A tryptophan, set in a loop among lysines and arginines, marks the binding site on this target, an alanine racemase N-terminal domain-containing protein. The site also includes a helical stretch rich in small and nonpolar side chains. The binder is a helical minibinder of 94 residues.

Target sequence: MALTLYVDTARWRAHHKHVQEQFPGLVPVCKGNGYGFGHERLAEEATRLGSDVLAVGTTYEAARIKDWFGGDLLVLTPYRRGEEPVPLPDRVIRSVSSIDGVYGLVGARVVIEVMSSMKRHGVSEQELAQLHAAIENVRLEGFAIHLPLDRTDGSDAVEEVIGWMDRLRAARLPLHTMFVSHLKAEELARLQQQFPQTRFRARIGTRLWLGDHDATQYSGAVLDVTRVAKGDRFGYRQQKAASDGFLVVVAGGTSHGVGLEAPKALHGVMPRAKGVARAGLATVNRNLSPFVWGGKQRWFAEPPHMQVSILFVPSDAPEPKVGDELVAHLRHTTTQFDRIVDR

Starting binder sequence: SAEAILRRHQAFADANDDDVDELMDMLFEQFDDEVREFYEVANDDDVTVEEFIEALRKMIRIFQTLLRQAKNPNVRELLRLLIELFRELVRELQ

In silico complex, binder last:
Amino acid sequence: MALTLYVDTARWRAHHKHVQEQFPGLVPVCKGNGYGFGHERLAEEATRLGSDVLAVGTTYEAARIKDWFGGDLLVLTPYRRGEEPVPLPDRVIRSVSSIDGVYGLVGARVVIEVMSSMKRHGVSEQELAQLHAAIENVRLEGFAIHLPLDRTDGSDAVEEVIGWMDRLRAARLPLHTMFVSHLKAEELARLQQQFPQTRFRARIGTRLWLGDHDATQYSGAVLDVTRVAKGDRFGYRQQKAASDGFLVVVAGGTSHGVGLEAPKALHGVMPRAKGVARAGLATVNRNLSPFVWGGKQRWFAEPPHMQVSILFVPSDAPEPKVGDELVAHLRHTTTQFDRIVDR
Amino acid sequence: SAEAILRRHQAFADANDDDVDELMDMLFEQFDDEVREFYEVANDDDVTVEEFIEALRKMIRIFQTLLRQAKNPNVRELLRLLIELFRELVRELQ
């Protein structure tokens, strides 16, 4: 009766351990919707891994997650002076990306983010001299660098980190821990070998929780089935059925994220061309649903409703029954489920 | 440009929604599997340029088949605009 997230728990947890073994000092990331699992579940799993630090997206997430995770919470969204205060325990560590932000965090535990090639947040090389005075009044937990996923210019992620390590050391800043993102295990090992006095800690979300695609599956339950003949009208707009078949009401609608897409990075000619082609076909009023039945993704019969989707299944496919489940190809980071089931 | 053709197609489709329904009925009745296959290719990040061009060409042939069948001038214009759009995409990818 529900949109269910099924988890092969043994397989899922085996992957968590594999990642942990590849990345000594791993910091799991629990942000957004909890990568489709929810915050409470990921806090539980981080505890099971023995994690001492859990990274979270915002102070609001930290305020909720603190009740489920007993270790330190690293807030990834940088502090900005003048932000609305959120009461948080001492085990919360704040990210900060500016000199002004460091001065605003007197007495706090902080991680200072350096400006990477992402150009999103970070203190610049020119600002490092100012950090000496600024850090006197904080409890510095380390530095962080957030690296891009792709390097189309042939640059080396490890060399970017080495460059920052050299700048920080030349500035004589304390450098006991460097938090990093988006490095391969062998790249992290190279850094650790080159800088044995610094602990490199990988912050990992997607590869940790979603790295084994076979460990998880969304499924929507069939709530109702109605036979239709060619020409029968249905739905809010009373459109006609193009052929004989079934209208299948399935658990999962827009409130769960069904039929909604996050923007993709549109580099190059192919993603653009695909987008234009899809837009052209969308004018003929059919959209492919994420739900699979009889080995095929089925069409939405009409745009998804808030709690349910209505699919068209042609009469030559197996007839669905109430209580059957359809596998759904849904994006974890934008999907809400009604329930999670370990199996 | 493909975007300019798309805008003309969208404007025509918006003004002629009953005719869009007729085109959809023709397409769904005859070529449901082929349209599904096209969406699968278009949504697959790992498809090659050559594979995507072939998928576009298959859709052009489908639209041409429907164009030979269609009597309604507005359905015919919708199909001509789709053919023009997909041909322009093939040209831009080569």

All structures and outcomes here are computed predictions, and none has been tested by experiment. Each step makes one or more changes to the template, meaning the best design so far, and is judged against it.

## Step 1: Position 36

Q: Binder Arg36, in helix 2, rests against target Lys296 and hydrogen-bonds to the Gln297 backbone, close to the like charges of Lys296 and Arg298. What does Arg36→Met do?

A: It gives a poorer predicted binder, so Arg36 stays. Methionine contacts target Leu288 and Gln297 but loses the hydrogen bond, which may be worth more than the relief from charge repulsion.

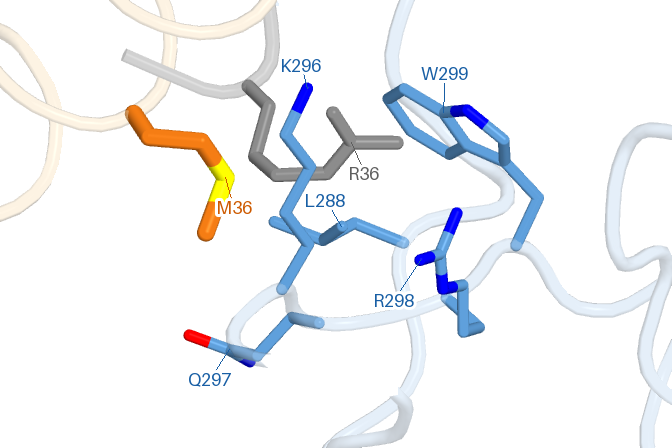
Arg36→Met, with the old side chain in gray, the new one in orange, and target Leu288 and Lys296 to Trp299 in blue. Dashes in these pictures mark polar contacts in a single prediction; some don't hold up in repeat predictions, and the text doesn't count them.

## Step 2: Positions 42 and 89

Q: The backbone of binder Ala42 hydrogen-bonds to target Arg278, while binder Leu89, in helix 4, lies against target Ala273, Val276 and Ala277. How does Ala42→Glu/Leu89→Tyr fare?

A: The variant is a far poorer predicted binder and is dropped. It cannot be placed reliably on the target, so its contacts are unknown. Tyrosine may be too bulky to fit against the target helix, but this step cannot separate the two changes.

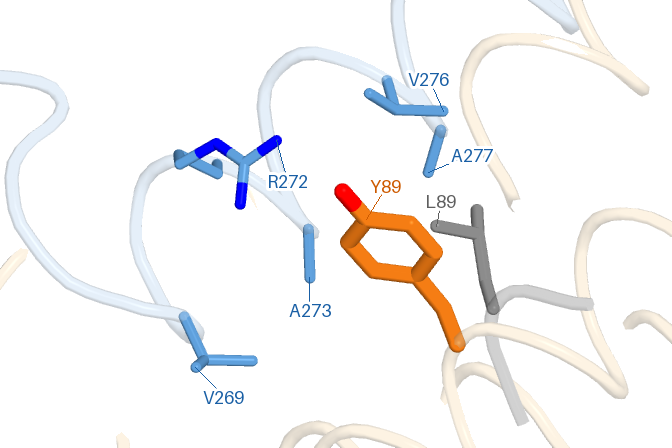
Leu89→Tyr, with target Val269, Arg272, Ala273, Val276 and Ala277.

## Step 3: Position 20

Q: Binder Val20, in helix 2, leans on target Val284. What follows from Val20→Pro?

A: Predicted binding is about the same, and the template stands. Proline only grazes target Thr283 and Val284, which suggests that the valine contact contributes little.

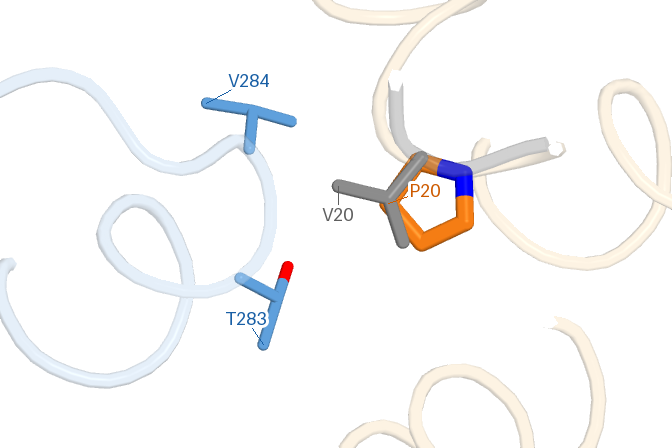
Val20→Pro beside target Thr283 and Val284.

## Step 4: Position 85

Q: In helix 4, binder Leu85 touches target Val276. Does Leu85→Met make a difference?

A: The result is an equally good predicted binder, and leucine is kept. Methionine reaches target Gly280 as well as Val276, while binder Glu3 loses contact with target Val276 and binder Glu92 loses its salt bridge to target Arg272. Gains and losses may cancel.

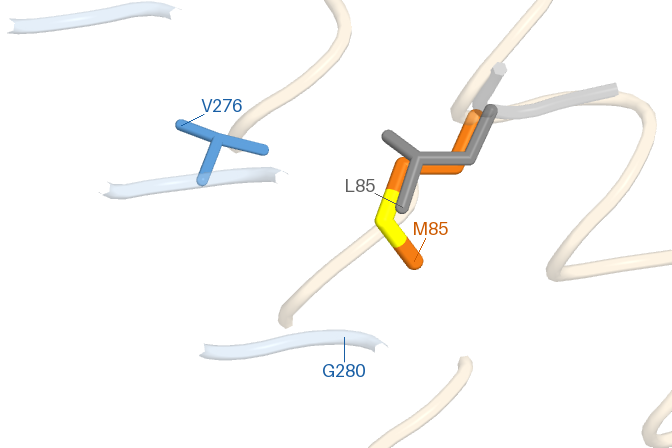
Leu85→Met with target Val276 and Gly280.

## Step 5: Position 24

Q: Binder Met24, in helix 2, lies along target loop residues Val284, Asn285 and Arg286. What is the effect of Met24→Asp?

A: This is a better predicted binder, and it becomes the template. Asp24 forms a salt bridge with target Arg286, as does binder Asp32, and binder Asp21 gains a hydrogen bond to target Asn285. Binder Phe28 trades target Trp299 for Ser243. The arginine probably favors an acidic partner over a nonpolar one.

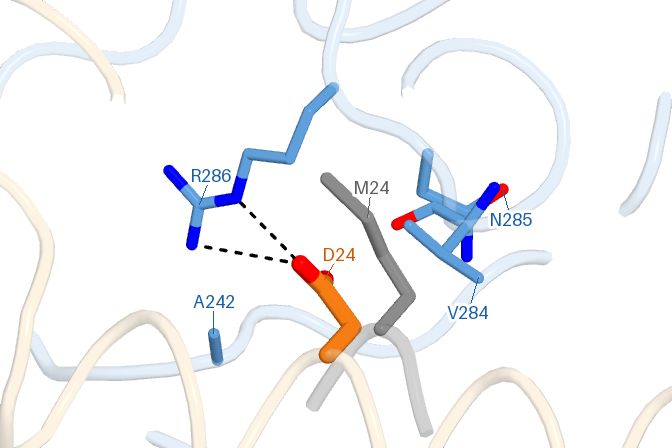
Met24→Asp with target Ala242, Val284, Asn285 and Arg286.

## Step 6: Position 17

Q: Binder Asp17, in helix 2, makes only glancing contact with target Arg237. How does Asp17→Arg compare?

A: A better predicted binder results, and the change is carried forward. Arg17 hydrogen-bonds to target Asn285 and the Thr283 backbone, and binder His9 gains a hydrogen bond to the backbone of target Gly280. These bonds seem to outweigh having a positive charge near target Arg237.

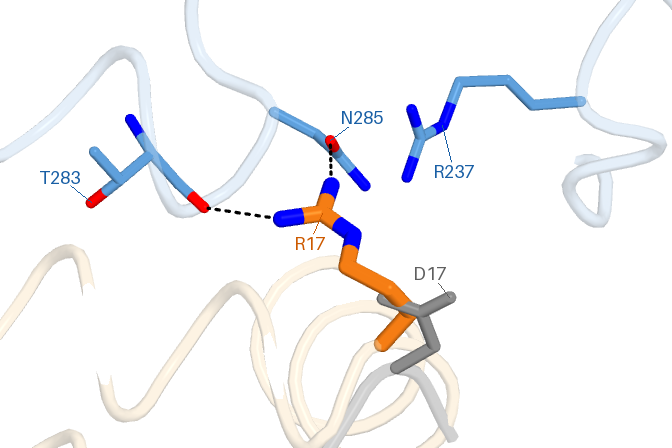
Asp17→Arg among target Arg237, Thr283 and Asn285.

## Step 7: Position 89

Q: Binder Leu89 covers target Ala273, Val276 and Ala277. What happens with Leu89→Ile?

A: It is neither a better nor a poorer predicted binder, so leucine remains. Isoleucine meets the same residues, although some neighboring contacts lapse. An aliphatic side chain of the same size appears to be enough here.

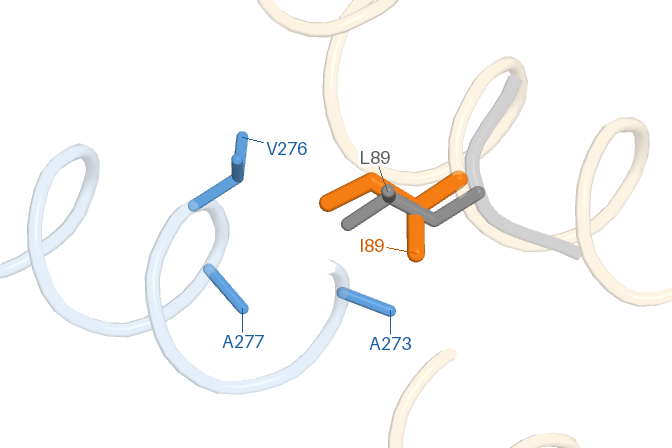
Leu89→Ile facing target Ala273, Val276 and Ala277.

## Step 8: Position 42

Q: Binder Ala42, late in helix 2, bonds to target Arg278 through its backbone. Where does Ala42→Met leave the design?

A: Predicted binding holds level, and the template is unchanged. Met42 touches target Lys274, Ala277 and Arg278, and its backbone bond moves to Lys274. The added packing may be offset as binder His9 and Phe28 lose contact with target Gly280 and Pro314, respectively.

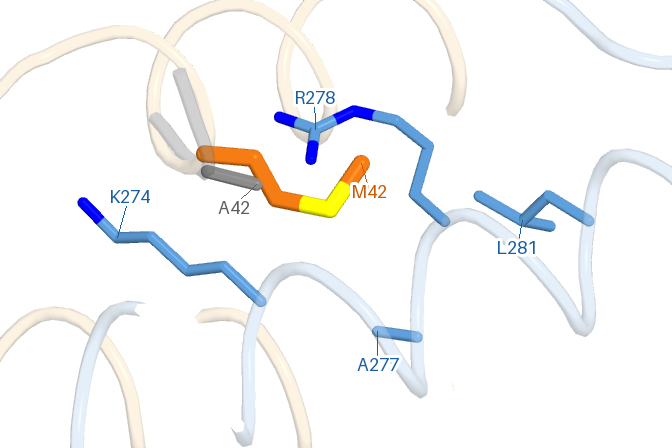
Ala42→Met with target Lys274, Ala277, Arg278 and Leu281.

## Step 9: Position 48

Q: Thr48, in a binder loop, just brushes target Met270. What comes of Thr48→Ile?

A: The variant is a comparable predicted binder and is not adopted. Isoleucine also scarcely reaches Met270, so its extra nonpolar surface probably has little to pack against.

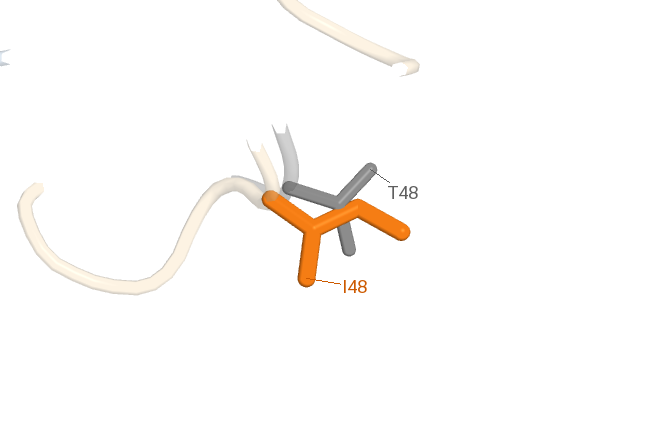
Thr48→Ile, with no target residue near enough to be drawn.

## Step 10: Positions 28 and 38

Q: In helix 2, binder Phe28 sits among target Ala242, Ser243, Arg286, Phe312 and Pro314, and binder Phe38 meets target Ala277 and Leu281. What does Phe28→Val/Phe38→Ala do?

A: It makes a poorer predicted binder, and both rings stay. Val28 reaches only target Ala242, and Ala38 has no lasting contact with the target. Lost nonpolar packing is the likely cause, though the share of each change is unknown.

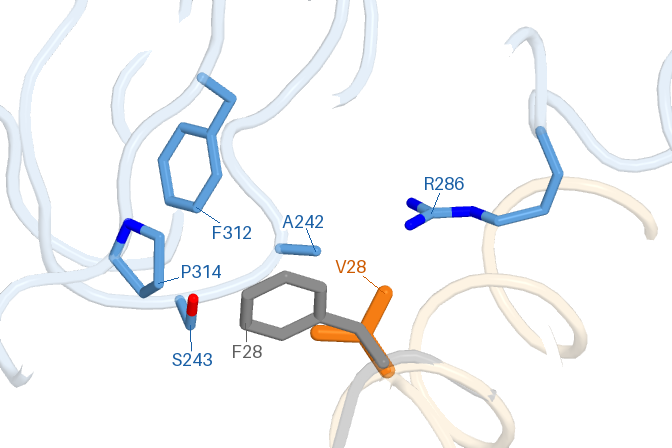
Phe28→Val with target Ala242, Ser243, Arg286, Phe312 and Pro314.

## Step 11: Position 39

Q: Binder Tyr39, in helix 2, contacts target Arg278, Leu281, Arg286, Leu288 and Trp299, and hydrogen-bonds to the Arg286 backbone. How does Tyr39→Met fare?

A: The new design is a better predicted binder and takes over as the template. Met39 keeps all those partners except Arg286. Binder Val35 now touches target Leu281, binder Arg36 touches target Trp299, and binder Asp45 forms a salt bridge with target Arg331. A flexible side chain may fit this largely nonpolar patch better than a rigid ring, letting its neighbors settle in.

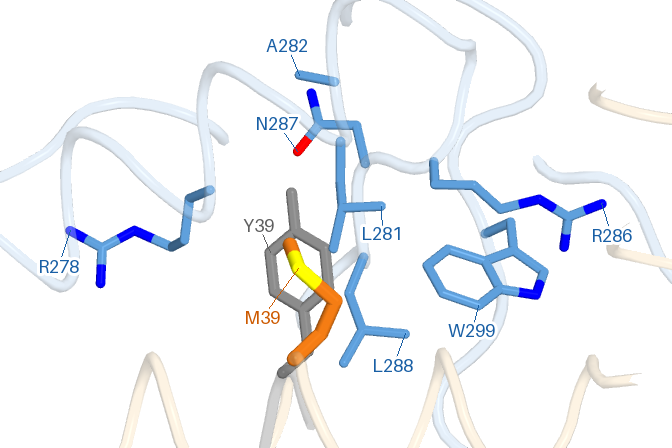
Tyr39→Met amid target residues including Arg278, Leu281, Arg286, Leu288 and Trp299.

## Step 12: Positions 25 and 40

Q: In helix 2, binder Asp25 skims target Lys230 and Ala242, and binder Glu40 skims target Leu288 and Gln297. What is the result of Asp25→Ala/Glu40→Gln?

A: Together they yield a better predicted binder, and both enter the template. Gln40 hydrogen-bonds to target Gln297, while Ala25 stays at the margin. Binder Asp21 regains a bond to target Asn285 that lapsed in the previous step, and the salt bridge from binder Asp45 goes. The new hydrogen bonds could explain the gain, but neither change is tested alone.

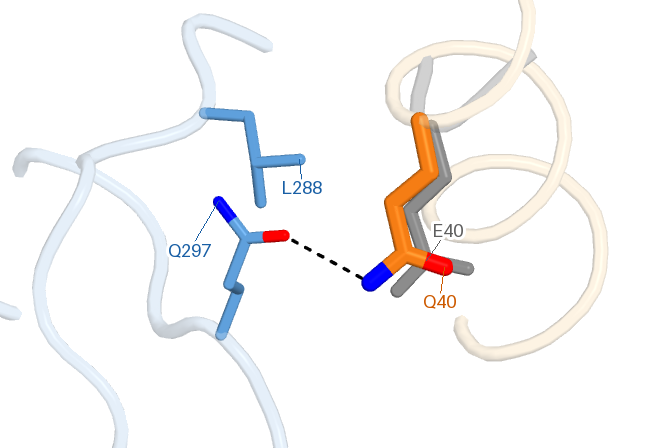
Glu40→Gln beside target Leu288 and Gln297.

## Step 13: Position 49

Q: Binder Val49, in helix 3, rests on target Met270. Does Val49→Met alter the picture?

A: As a predicted binder it is much the same, so valine stays. Methionine also contacts Met270, while binder Leu93 loses touch with that residue. The longer side chain seems to add no net packing.

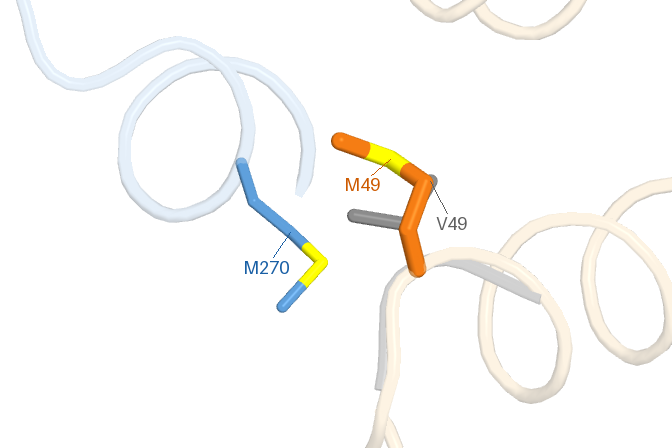
Val49→Met next to target Met270.

## Step 14: Position 9

Q: Binder His9, in helix 1, lies against target Gly280 and Thr283 and hydrogen-bonds to the Gly280 backbone. What follows from His9→Leu?

A: Predicted binding hardly moves, and histidine is retained. Leucine covers the same two residues without the hydrogen bond, suggesting that the bond is dispensable when the space is filled.

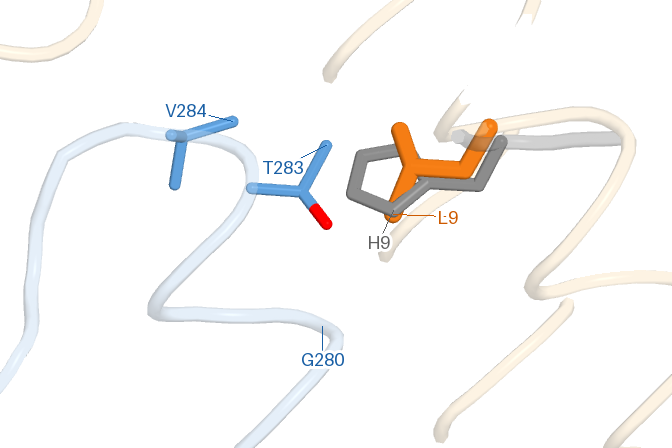
His9→Leu with target Gly280, Thr283 and Val284.

## Step 15: Position 2

Q: Binder Ala2, early in helix 1, is only just in reach of target Arg272 and Val276. How does Ala2→Gln compare?

A: It is a similar predicted binder and is set aside. Gln2 gains contact with target Val276 as binder Glu3 loses it, which looks like an even exchange.

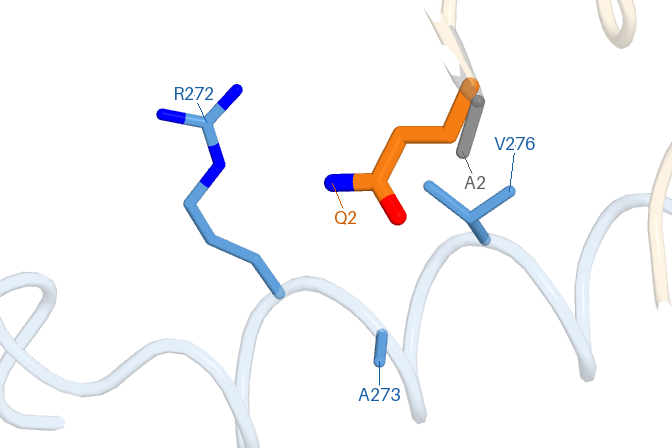
Ala2→Gln with target Arg272, Ala273 and Val276.

## Step 16: Positions 32 and 52

Q: Binder Asp32, in helix 2, forms a salt bridge with target Arg286 and a hydrogen bond with Trp299. Binder Phe52, in helix 3, lies on target Met270, Ala273 and Lys274. What happens with Asp32→Gly/Phe52→Glu?

A: This is a much poorer predicted binder, and the template stands. Gly32 loses both polar interactions. Glu52 still touches target Met270 and forms a salt bridge with Lys274, but no longer meets Ala273. Glycine may loosen the helix, and a charge may be costly on a mostly nonpolar surface; either or both could be responsible.

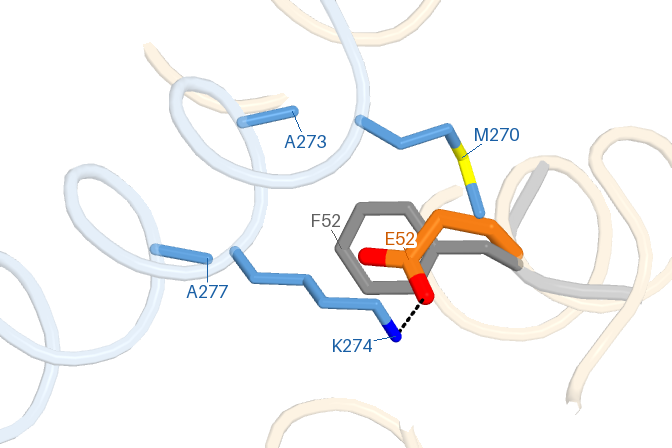
Phe52→Glu with target Met270, Ala273, Lys274 and Ala277.

## Step 17: Position 42

Q: Binder Ala42 now rests against target Arg278 as well as bonding to it through the backbone. What does Ala42→Asp do?

A: It gives an equivalent predicted binder, and alanine stays. Asp42 touches target Lys274 and replaces the backbone bond with a salt bridge to Arg278, apparently an even trade. Tolerance of both aspartate and methionine here points toward Leu89→Tyr as the trouble in step 2, without proving it.

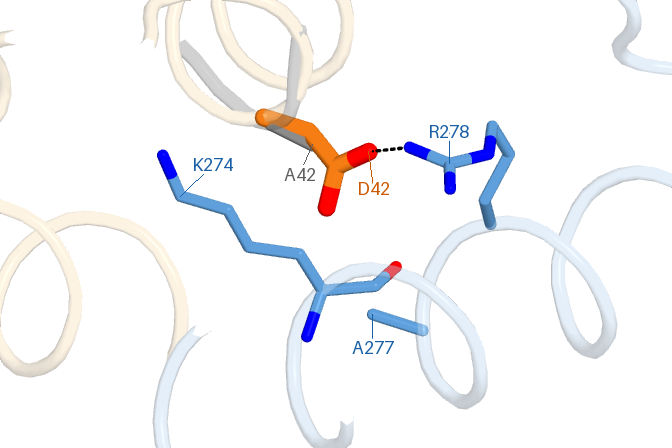
Ala42→Asp with target Lys274, Ala277 and Arg278.

## The resulting design

The best design overall is the template from step 12, a far better predicted binder than the start. It carries Asp17→Arg/Met24→Asp/Asp25→Ala/Tyr39→Met/Glu40→Gln.

Final binder sequence: SAEAILRRHQAFADANRDDVDELDAMLFEQFDDEVREFMQVANDDDVTVEEFIEALRKMIRIFQTLLRQAKNPNVRELLRLLIELFRELVRELQ

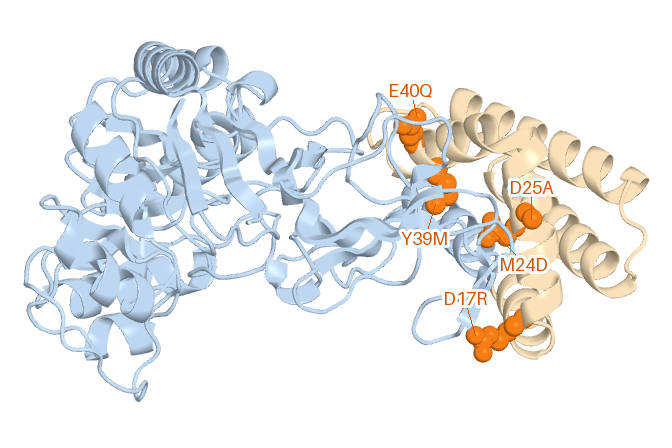
The whole final complex, with the target in pale blue, the binder in pale orange and the side chains that differ from the start as orange spheres.

## What this target wants

Along the target's helical stretch from Val269 to Leu281, the predictions favor nonpolar cover, supplied by binder Phe38, Phe52, Phe86 and leucine or isoleucine at 89. Binder Phe28 covers a separate patch around target Phe312 and Pro314. At binder position 39, between target Leu281 and Trp299, methionine is preferred to tyrosine.

At the target's loops, the predictions favor polar partners. Binder Asp24 and Asp32 pair with target Arg286, while binder Arg36 and Gln40 hydrogen-bond to target Gln297, although Gln40 is only tested together with Ala25. Arginine beats aspartate at binder position 17 and methionine at 36, despite nearby positive charges on the target. Binder positions 2, 9, 20, 42, 48, 49 and 85 accept the single changes tried, with no predicted gain.

The changes to avoid, on the evidence of paired changes only, are shrinking the binder's rings at 28 and 38, combining glycine at 32 with a charge at 52, and combining a bulky ring at 89 with glutamate at 42.